# Reading a minibinder interface on a MarR family regulator

The target is a MarR family transcriptional regulator from Lachnospiraceae, or possibly one domain of it: MKERSIRIKMEKDDSLHGKFVQLTHLYYRNTFKILSETGIHPKQIPLLILLDKRDGMSQKEISEELHISAPTVAVSMKRMEKAGIIERRNDEHDQRMVRIYLTAQGKEMIEKSRKCVEENEKMVFSGFSESEMCLMKRFFDQMIKNLGGDDKHHCCM

The starting design is a minibinder of 63 residues: SYDSPIENVEAGAAVAQLYLLLASRRIPVEDALRKFREMVEAIREIAKDNPEARKLFDKLFGD

Computed backbone of the complex, before any changes:
């Protein structure tokens, strides 16, 4: 990780823009830290997420859903199988078809990673009442709209 | 301040991964993956004109 000392000087800007810059830099830095603790390689995350939701997919189905080439899927599968994260099984009804499943280790990896990121989210947004969280979502929605984004009101419960 | 293309690829990758891990439990997985791909394409654009950033992008997302 490159040195980040220069960013500290921006923290003294008490304007809304200054606070936004400080927040985004801290969020970015903290996100890197959290993800390094998960141990999952970035290339593996989409595949693990997909299999966690739809176990037993063929390589062709995975390639189509992720929009990556069949050779790339094959290489990723071979590496993850060697690491014990996935396993291959022949289809019950068509022995020529191979289906891909998460192992217990693979399921544990993604669940641990989700817990880490959920804990980070709770920490970042800690210190607010329910009404304050609702108001903050409205503020975020307005800023997203101002920048050309989706303008749905997501009032809190 | 400045942001190098390498640092922007790293930042974008981290945010995209965090997004996918959180969103996949909150919305249909197909929608989360579609948004993730959009984020990855934005990162590719950041990396396109810098050889070291492209090398990093390919390491993180490429074939």
């Amino acid at each position: 990780m490159k040195e980040r000392s220069i960013r500290i000087k921006m923290e003294k800007d008490d304007s809304l823009h200054g606070k936004f810059v400080q927040l985004t830099h801290l969020y970015y830095r903290n996100t890197f830290k959290i993800l390094s603790e998960t141990g999952i390689h970035p290339k593996q995350i989409p595949l693990l997420i997909l299999l966690d939701k739809r176990d037993g997919m063929s390589q062709k189905e995975i390639s189509e859903e992720l929009h990556i080439s069949a050779p790339t899927v094959a290489v990723s599968m071979k590496r993850m199988e060697k690491a014990g994260i996935i396993e291959r099984r022949n289809d019950e009804h068509d022995q020529r078809m191979v289906r891909i499943y998460l192992t217990a280790q693979g399921k544990e990896m993604i669940e641990k990673s989700r817990k880490c990121v959920e804990e980070n989210e709770k920490m970042v947004f800690s210190g607010f009442s329910e009404s304050e969280m609702c108001l903050m979502k409205r503020f975020f929605d307005q800023m997203i709209k101002n920048l050309g984004g989706d303008d749905k009101h997501h009032c809190c419960m | 301040s400045y942001d190098s293309p390498i640092e922007n690829v790293e930042a974008g990758a981290a945010v995209a991964q965090l997004y996918l891990l959180l969103a996949s439990r909150r919305i249909p997985v197909e929608d989360a993956l579609r948004k993730f791909r959009e984020m990855v394409e934005a990162i590719r654009e950041i990396a396109k004109d810098n050889p070291e950033a492209r090398k990093l992008f390919d390491k993180l997302f490429g074939d």

The binder has three helices. Helix 1 lies across a largely hydrophobic target surface that includes Tyr28, Phe32, Ile45, Ile49 and Val117, with Lys53, Arg114 and Glu118 near its far end. Helix 2 covers the target's Pro46, Leu50 and Leu66, and helix 3 and the tail meet its Pro42 and Lys43.

All structures and binding effects here come from computation, and none has been measured. Each variant is compared with its parent, the best design up to that point.

## 1. Leu18 and Arg25

The first variant has tryptophan in place of Leu18 and asparagine in place of Arg25, both on helix 1. The leucine rests against target Tyr27, Thr31 and Val117, and the arginine pairs with target Glu118. The predicted verdict is essentially unchanged binding, so the parent stays.

Trp18 keeps the leucine's partners and adds target Glu121. Asn25 exchanges the salt bridge for a hydrogen bond to target Lys53 and contact with Arg114. Gains and losses may cancel, or both mutations may matter little.

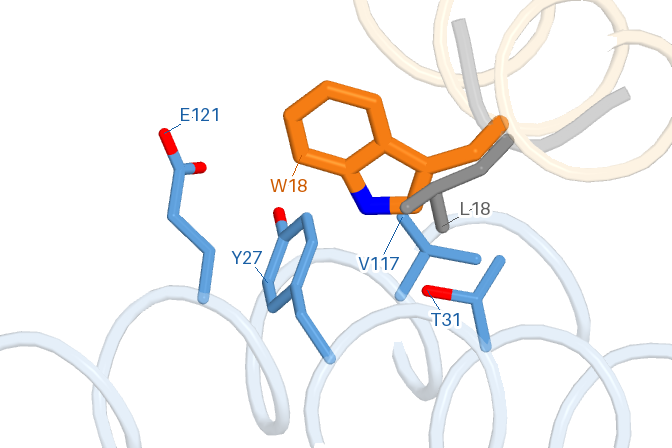
Tryptophan (orange) in place of Leu18 (gray), with target Tyr27, Thr31, Val117 and Glu121 in blue. The close-ups each come from a single predicted structure, whose polar contacts are dashed; a bond that most other predictions lack is treated as absent in the text.

## 2. Val15

Next comes alanine in place of Val15, a helix 1 residue that only grazes target Thr31. Binding-wise, the variant is predicted to be improved, and Ala15 is carried forward.

Ala15 and its neighbour Ala14 now meet target Tyr28, and binder Leu21 engages target Arg114. Some contacts go, including the salt bridge from binder Arg26 to target Glu121. Removing a branched side chain probably lets the helix settle differently against the tyrosine, and alanine also favors helix formation.

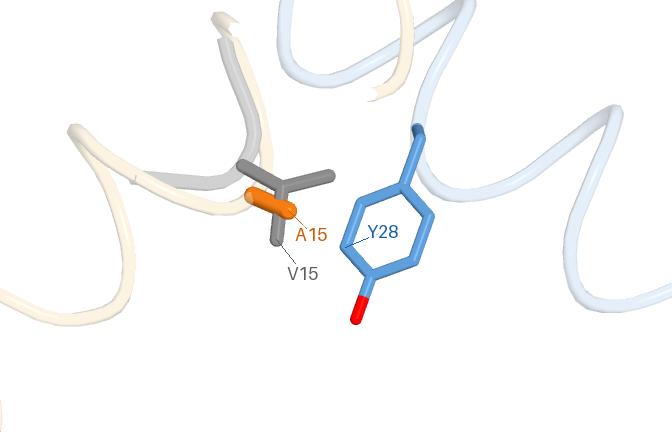
Alanine in place of Val15, beside target Tyr28.

## 3. Tyr2

Phenylalanine in place of Tyr2 removes a hydroxyl from the binder's N-terminal loop, where the tyrosine has no lasting target contact. In the model, this mutation weakens binding, and it is dropped.

Phe2 merely brushes target Thr24. Elsewhere, binder Arg26 regains its salt bridge while Leu33 loses target Leu50. These contacts offer no clear explanation.

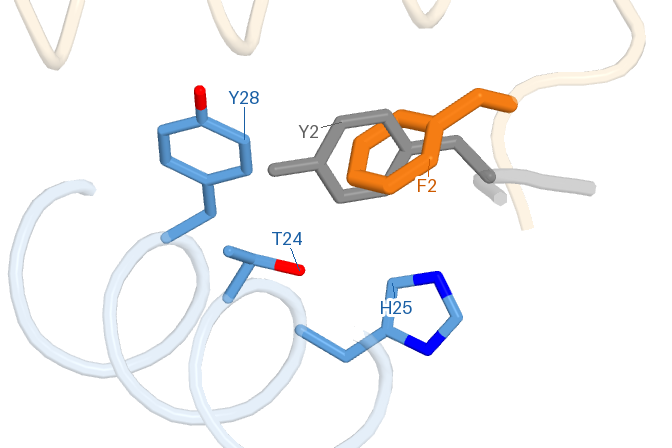
Phenylalanine in place of Tyr2, with target Thr24, His25 and Tyr28.

## 4. Leu20

This variant has valine in place of Leu20, which extends from helix 1 onto target Ile45, Pro46 and Ile49. Its affinity is estimated to be lower than the parent's, so leucine stays.

Val20 reaches only Ile49, and binder Ser24 loses its backbone hydrogen bond to target Lys53. Valine is hydrophobic too, but seems too short to cover this patch.

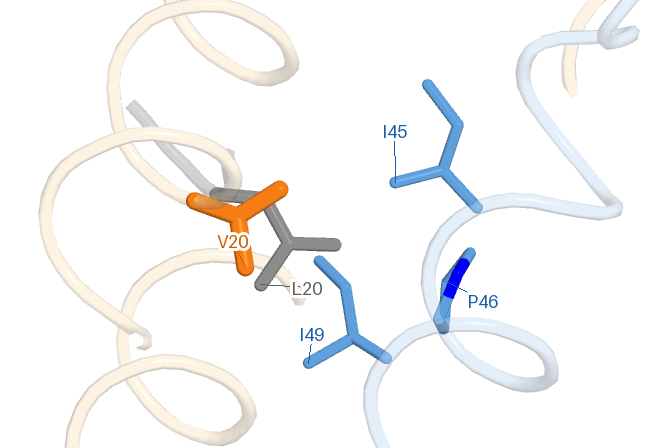
Valine in place of Leu20, with target Ile45, Pro46 and Ile49.

## 5. Arg37

On helix 2, leucine goes in place of Arg37, which lies against target His67. The computed verdict is reduced binding, and the arginine is retained.

Leu37 gives up the histidine and makes only glancing contact with target Leu66. The position probably needs a side chain large enough to span the gap to the target.

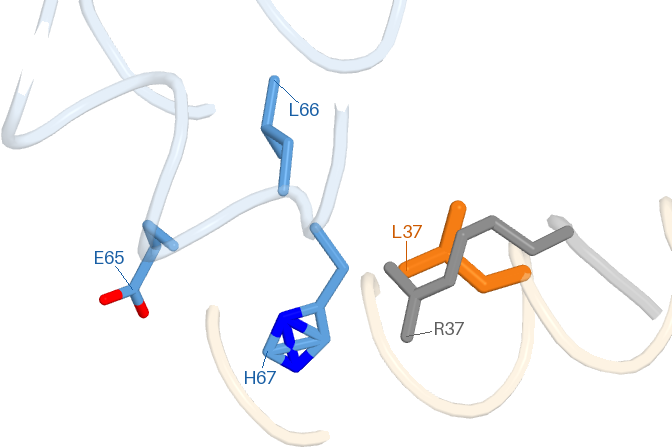
Leucine in place of Arg37, with target Glu65, Leu66 and His67.

## 6. Asp3

Back in the N-terminal loop, we have tyrosine in place of Asp3, which has no consistent partner on the target. Modelled binding is improved, and this variant becomes the parent.

Tyr3 lies against target Val21 and His25, and the adjacent Tyr2 now meets target Met10 and Val21, although binder Leu21 loses target Ile45. The new ring appears to anchor a loose end of the binder, extending the interface.

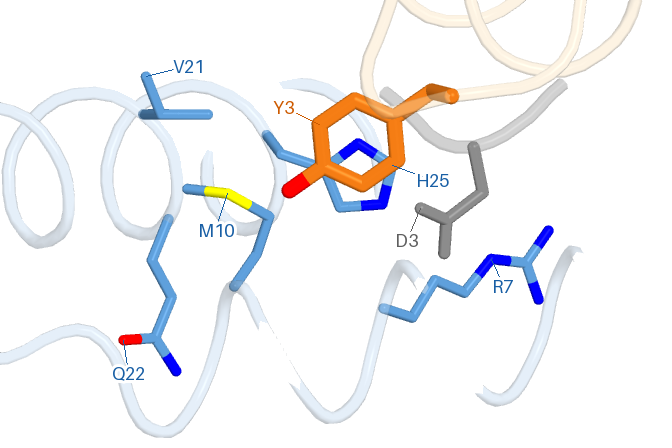
Tyrosine in place of Asp3, with target residues including Met10, Val21 and His25.

## 7. Tyr2 and Glu7

Here tryptophan in place of Tyr2 accompanies arginine in place of Glu7. The tyrosine contacts target Met10 and Val21, while the glutamate, on helix 1, sits near the like charge of target Glu3. Together the mutations are predicted to weaken binding, and neither is kept.

Trp2 retains the tyrosine's partners, and both new side chains reach target His25, which binder Tyr3 loses. They may be displacing a useful contact, though neither can be blamed individually.

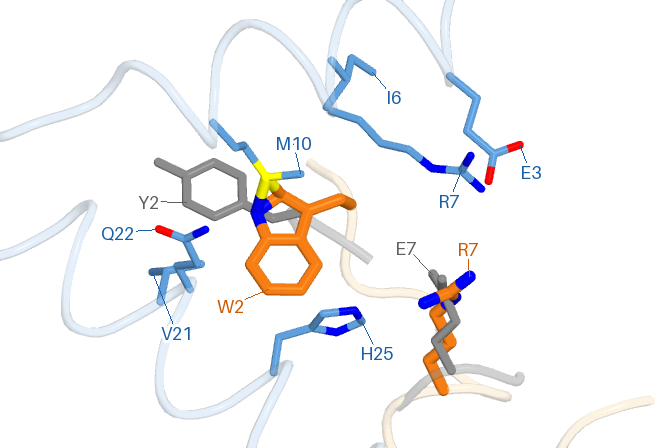
Tryptophan in place of Tyr2 and arginine in place of Glu7, with target residues including Glu3, Met10, Val21 and His25.

## 8. Val29

Isoleucine in place of Val29 adds a carbon where helix 2 touches target Lys53. Estimated affinity is close to that of the parent, which stays.

Ile29 meets the same lysine, and binder Leu33 slips off target Leu50. The extra bulk finds no new partner.

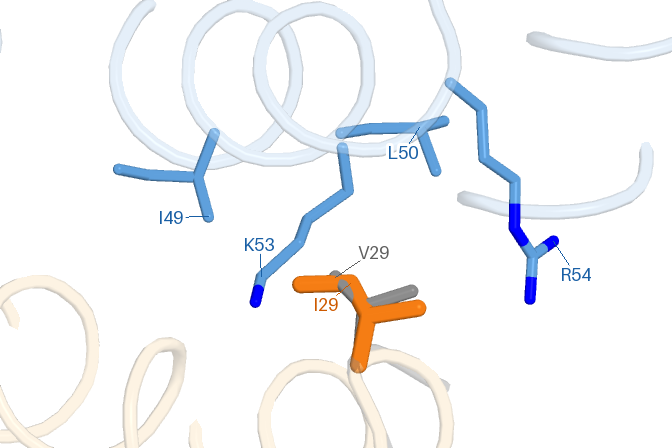
Isoleucine in place of Val29, with target Ile49, Leu50, Lys53 and Arg54.

## 9. Ala14 and Leu22

Helix 1 receives glycine in place of Ala14 and glutamine in place of Leu22. The alanine sits against target Tyr28, Thr31 and Phe32, and the leucine against target Val117 and Glu118. The predicted verdict is greatly improved binding, and both mutations are carried forward.

Gly14 only skims the alanine's partners, and Gln22 scarcely reaches target Glu121. Elsewhere, binder Glu7 and Glu10 form salt bridges with target Arg29, while Tyr3 loses target Val21. Glycine usually costs helix stability, so perhaps a better seating of the helix outweighs that cost. The contacts do not settle this, or say which mutation is responsible.

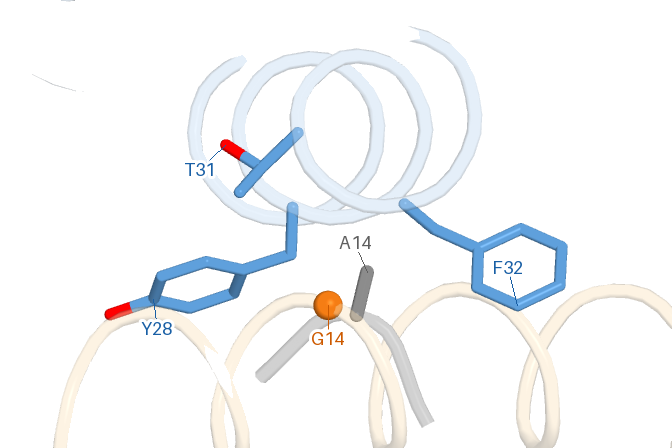
Glycine in place of Ala14, with target Tyr28, Thr31 and Phe32.

## 10. Glu30

Arginine in place of Glu30 reverses a negative charge on helix 2 that lies close to target Glu65. Binding-wise, the prediction is about the same, and the parent stands.

Arg30 does form a salt bridge with Glu65. Water may screen the charges here enough that turning repulsion into attraction is worth little.

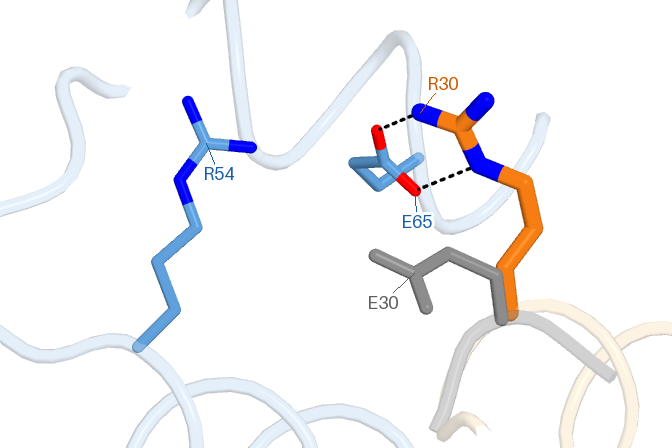
Arginine in place of Glu30, with target Arg54 and Glu65.

## 11. Glu7 and Leu20

This variant carries phenylalanine in place of Glu7 and glutamine in place of Leu20. On helix 1, the glutamate pairs with target Arg29 and the leucine covers target Ile45, Pro46 and Ile49. The mutations sharply weaken predicted binding and are discarded.

The binder can no longer be placed reliably, so there are no new contacts to read. A polar amide on the hydrophobic patch is a plausible cause, given the result with Val20, but Phe7 may contribute.

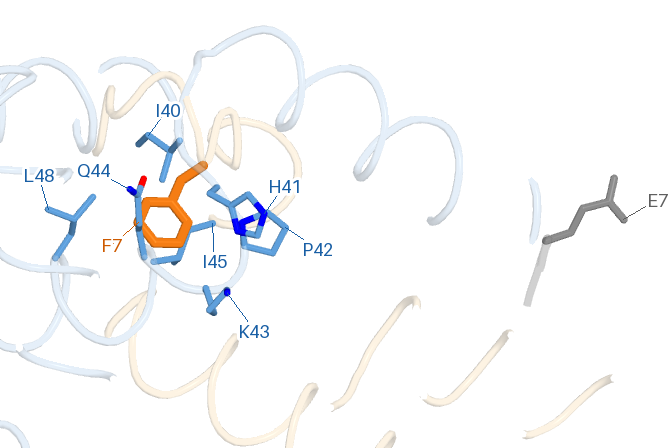
Phenylalanine in place of Glu7, with the variant superposed on the parent's pose and target residues including His41, Pro42, Lys43 and Ile45.

## 12. Arg25 and Arg37

Now there is leucine in place of Arg25 and tyrosine in place of Arg37. Arg25 pairs with target Glu118 while lying against the like-charged Arg114, and Arg37 contacts target His67. Affinity is estimated to be near the parent's, and both arginines stay.

Leu25 keeps contact with Arg114, shedding both repulsion and salt bridge. Tyr37 reaches target Pro46 and Leu66, and binder Val29 picks up target Ile49. The ring may supply the reach that Leu37 lacked, though compensation from Leu25 is also possible.

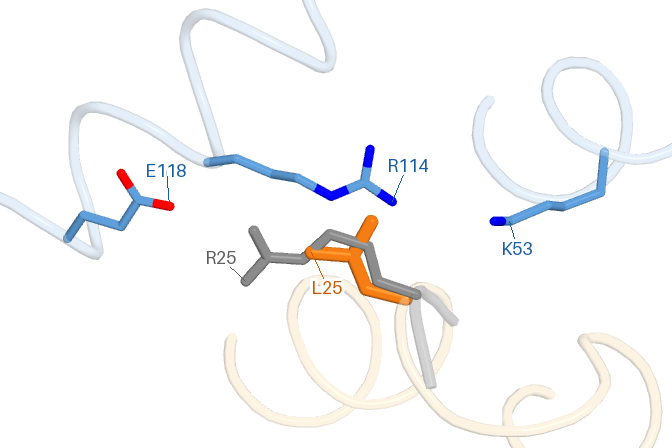
Leucine in place of Arg25, with target Lys53, Arg114 and Glu118.

## 13. Leu60

On helix 3, glutamate goes in place of Leu60, which touches target Phe32 and Pro42 and shares a backbone hydrogen bond with Lys43. The model's verdict is roughly unchanged binding, so leucine remains.

Glu60 preserves those contacts and adds a hydrogen bond to target His41. Losses elsewhere may offset this, among them binder Lys59's bond to that histidine and Arg25's salt bridge.

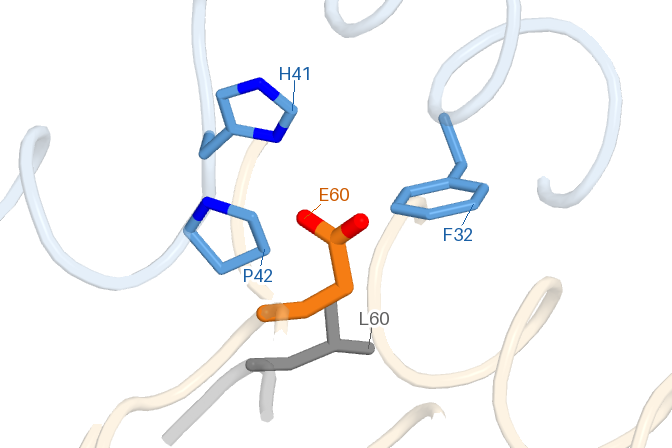
Glutamate in place of Leu60, with target Phe32, His41 and Pro42.

## 14. Glutamate at position 59

Glutamate in place of Lys59 flips the charge of a helix 3 residue whose backbone hydrogen-bonds to target His41. Computed binding is much the same, and the parent is kept.

The bond survives, as is reasonable for a contact made by the main chain.

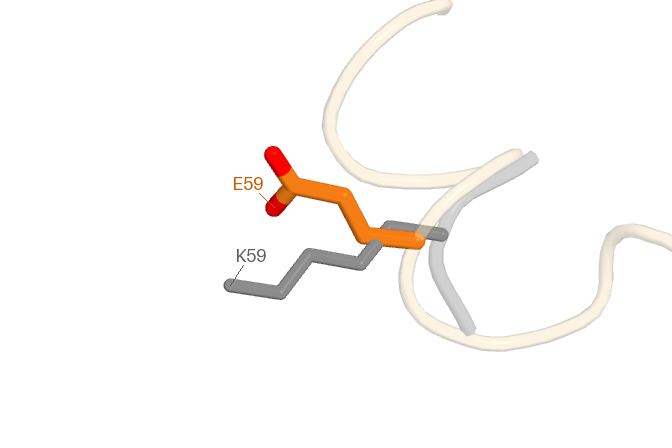
Glutamate in place of Lys59, with no target residue near enough to show.

## 15. Threonine at position 59

Threonine in place of Lys59 puts a short, branched side chain behind that same bond to target His41. This mutation leaves predicted binding about as it is and is not adopted.

Again the bond holds, suggesting that the side chain here matters little to the interface.

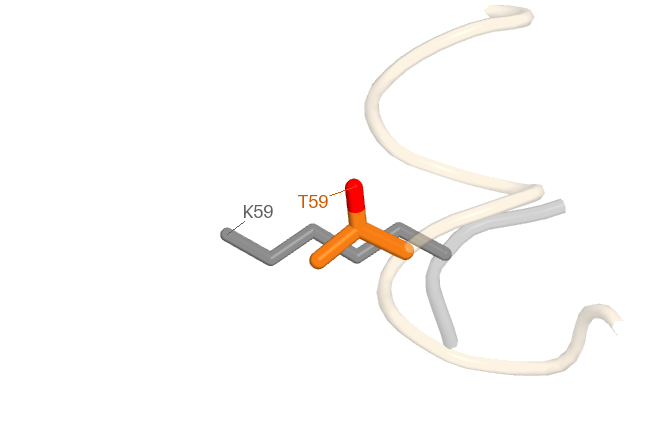
Threonine in place of Lys59, with no target residue within drawing range.

## 16. Asn8 and Arg25

Helix 1 takes glutamine in place of Asn8, which grazes target His25, and lysine in place of Arg25, which contacts target Arg114 and Glu118. Expected affinity is similar to the parent's, and neither mutation is kept.

Gln8 remains at the fringe of the interface. Lys25 lies against Arg114 without pairing to Glu118, another hint that this salt bridge is dispensable.

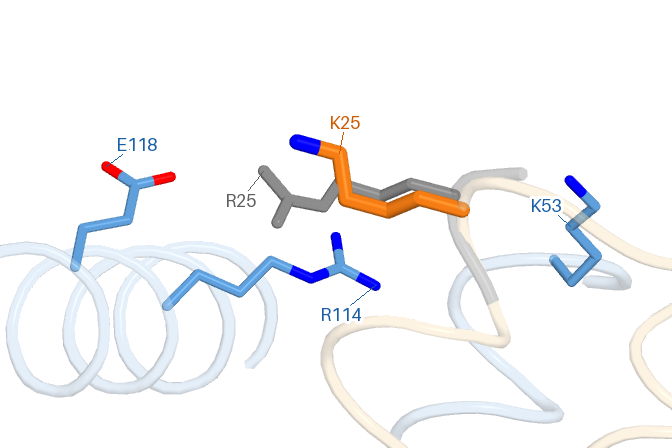
Lysine in place of Arg25, with target Lys53, Arg114 and Glu118.

## 17. Ser1 and Glu10

Phenylalanine in place of Ser1 comes with leucine in place of Glu10. The terminal serine has no regular partner, whereas the helix 1 glutamate touches target Phe32 and pairs with Arg29. The predicted verdict is little change in binding, and the parent stays.

Phe1 finds no stable contact either, and Leu10 touches both of the glutamate's partners. Both salt bridges to Arg29 disappear, while binder Ala11 meets that arginine and Tyr3 regains target Val21. Packing may be able to stand in for charge pairing here.

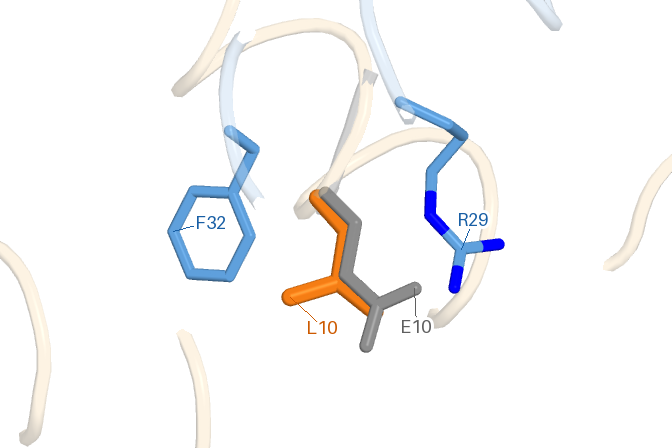
Leucine in place of Glu10, with target Arg29 and Phe32.

## 18. Gln17 and Ser24

This variant has methionine in place of Gln17 and proline in place of Ser24. The glutamine lies on target Leu35, Pro42 and Ile45, and the serine hydrogen-bonds to target Arg114 and, through its backbone, Lys53. Binding-wise, the model shows little difference, and neither mutation is adopted.

Met17 covers the same patch, suggesting that length counts for more than the amide. Pro24 keeps the Lys53 bond and trades Arg114 for target Ile49. Proline may be tolerated because helix 1 is about to end.

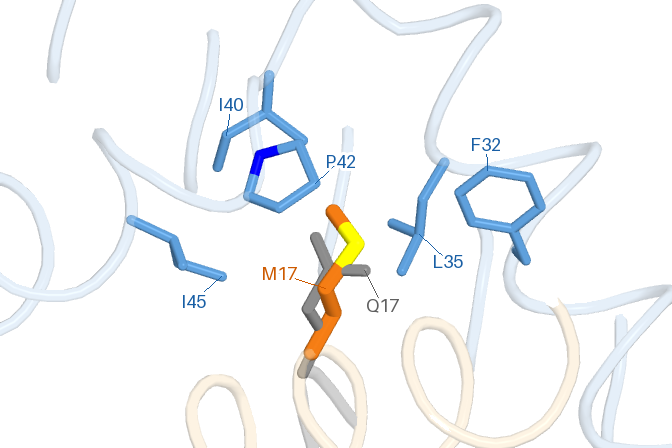
Methionine in place of Gln17, with target residues including Leu35, Pro42 and Ile45.

## The best design and what the target favors

Variant 9 ranks best, with predicted binding far better than the start's. It carries Tyr3, Gly14, Ala15 and Gln22: SYYSPIENVEAGAGAAQLYLLQASRRIPVEDALRKFREMVEAIREIAKDNPEARKLFDKLFGD

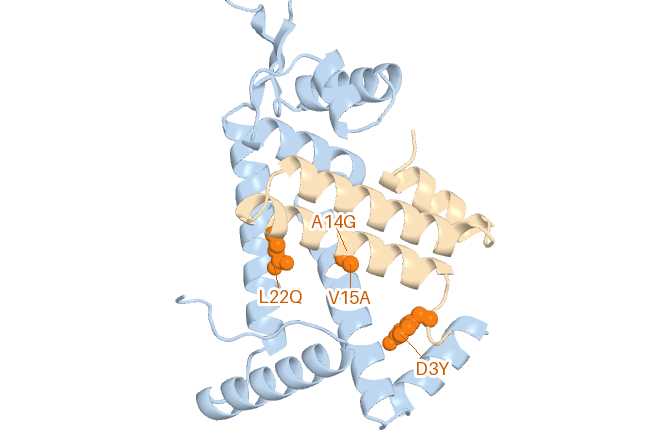
The final complex, with the target pale blue, the binder pale orange and side chains that differ from the start as orange spheres.

The predictions favor a binder with a full-length hydrophobic side chain at position 20, where leucine covers target Ile45, Pro46 and Ile49. Binder Gln17, Leu18, Leu21, Leu33, Phe36 and Leu60 supply much of the remaining packing. Opposite target Tyr28, small residues are favored: alanine at 15, and glycine at 14 when combined with glutamine at 22. Tyrosines at 2 and 3 extend the interface over target Met10, Val21 and His25, and position 37 seems to need a long side chain.

The changes to avoid, on these predictions, are shortening Leu20, putting leucine at 37 and removing Tyr2's hydroxyl, along with the pairs Trp2 with Arg7 and especially Phe7 with Gln20. Variants that alter charge at binder positions 10, 25, 30, 59 and 60 make little difference. Modelled binding to this target appears to depend more on the size and fit of side chains than on added salt bridges.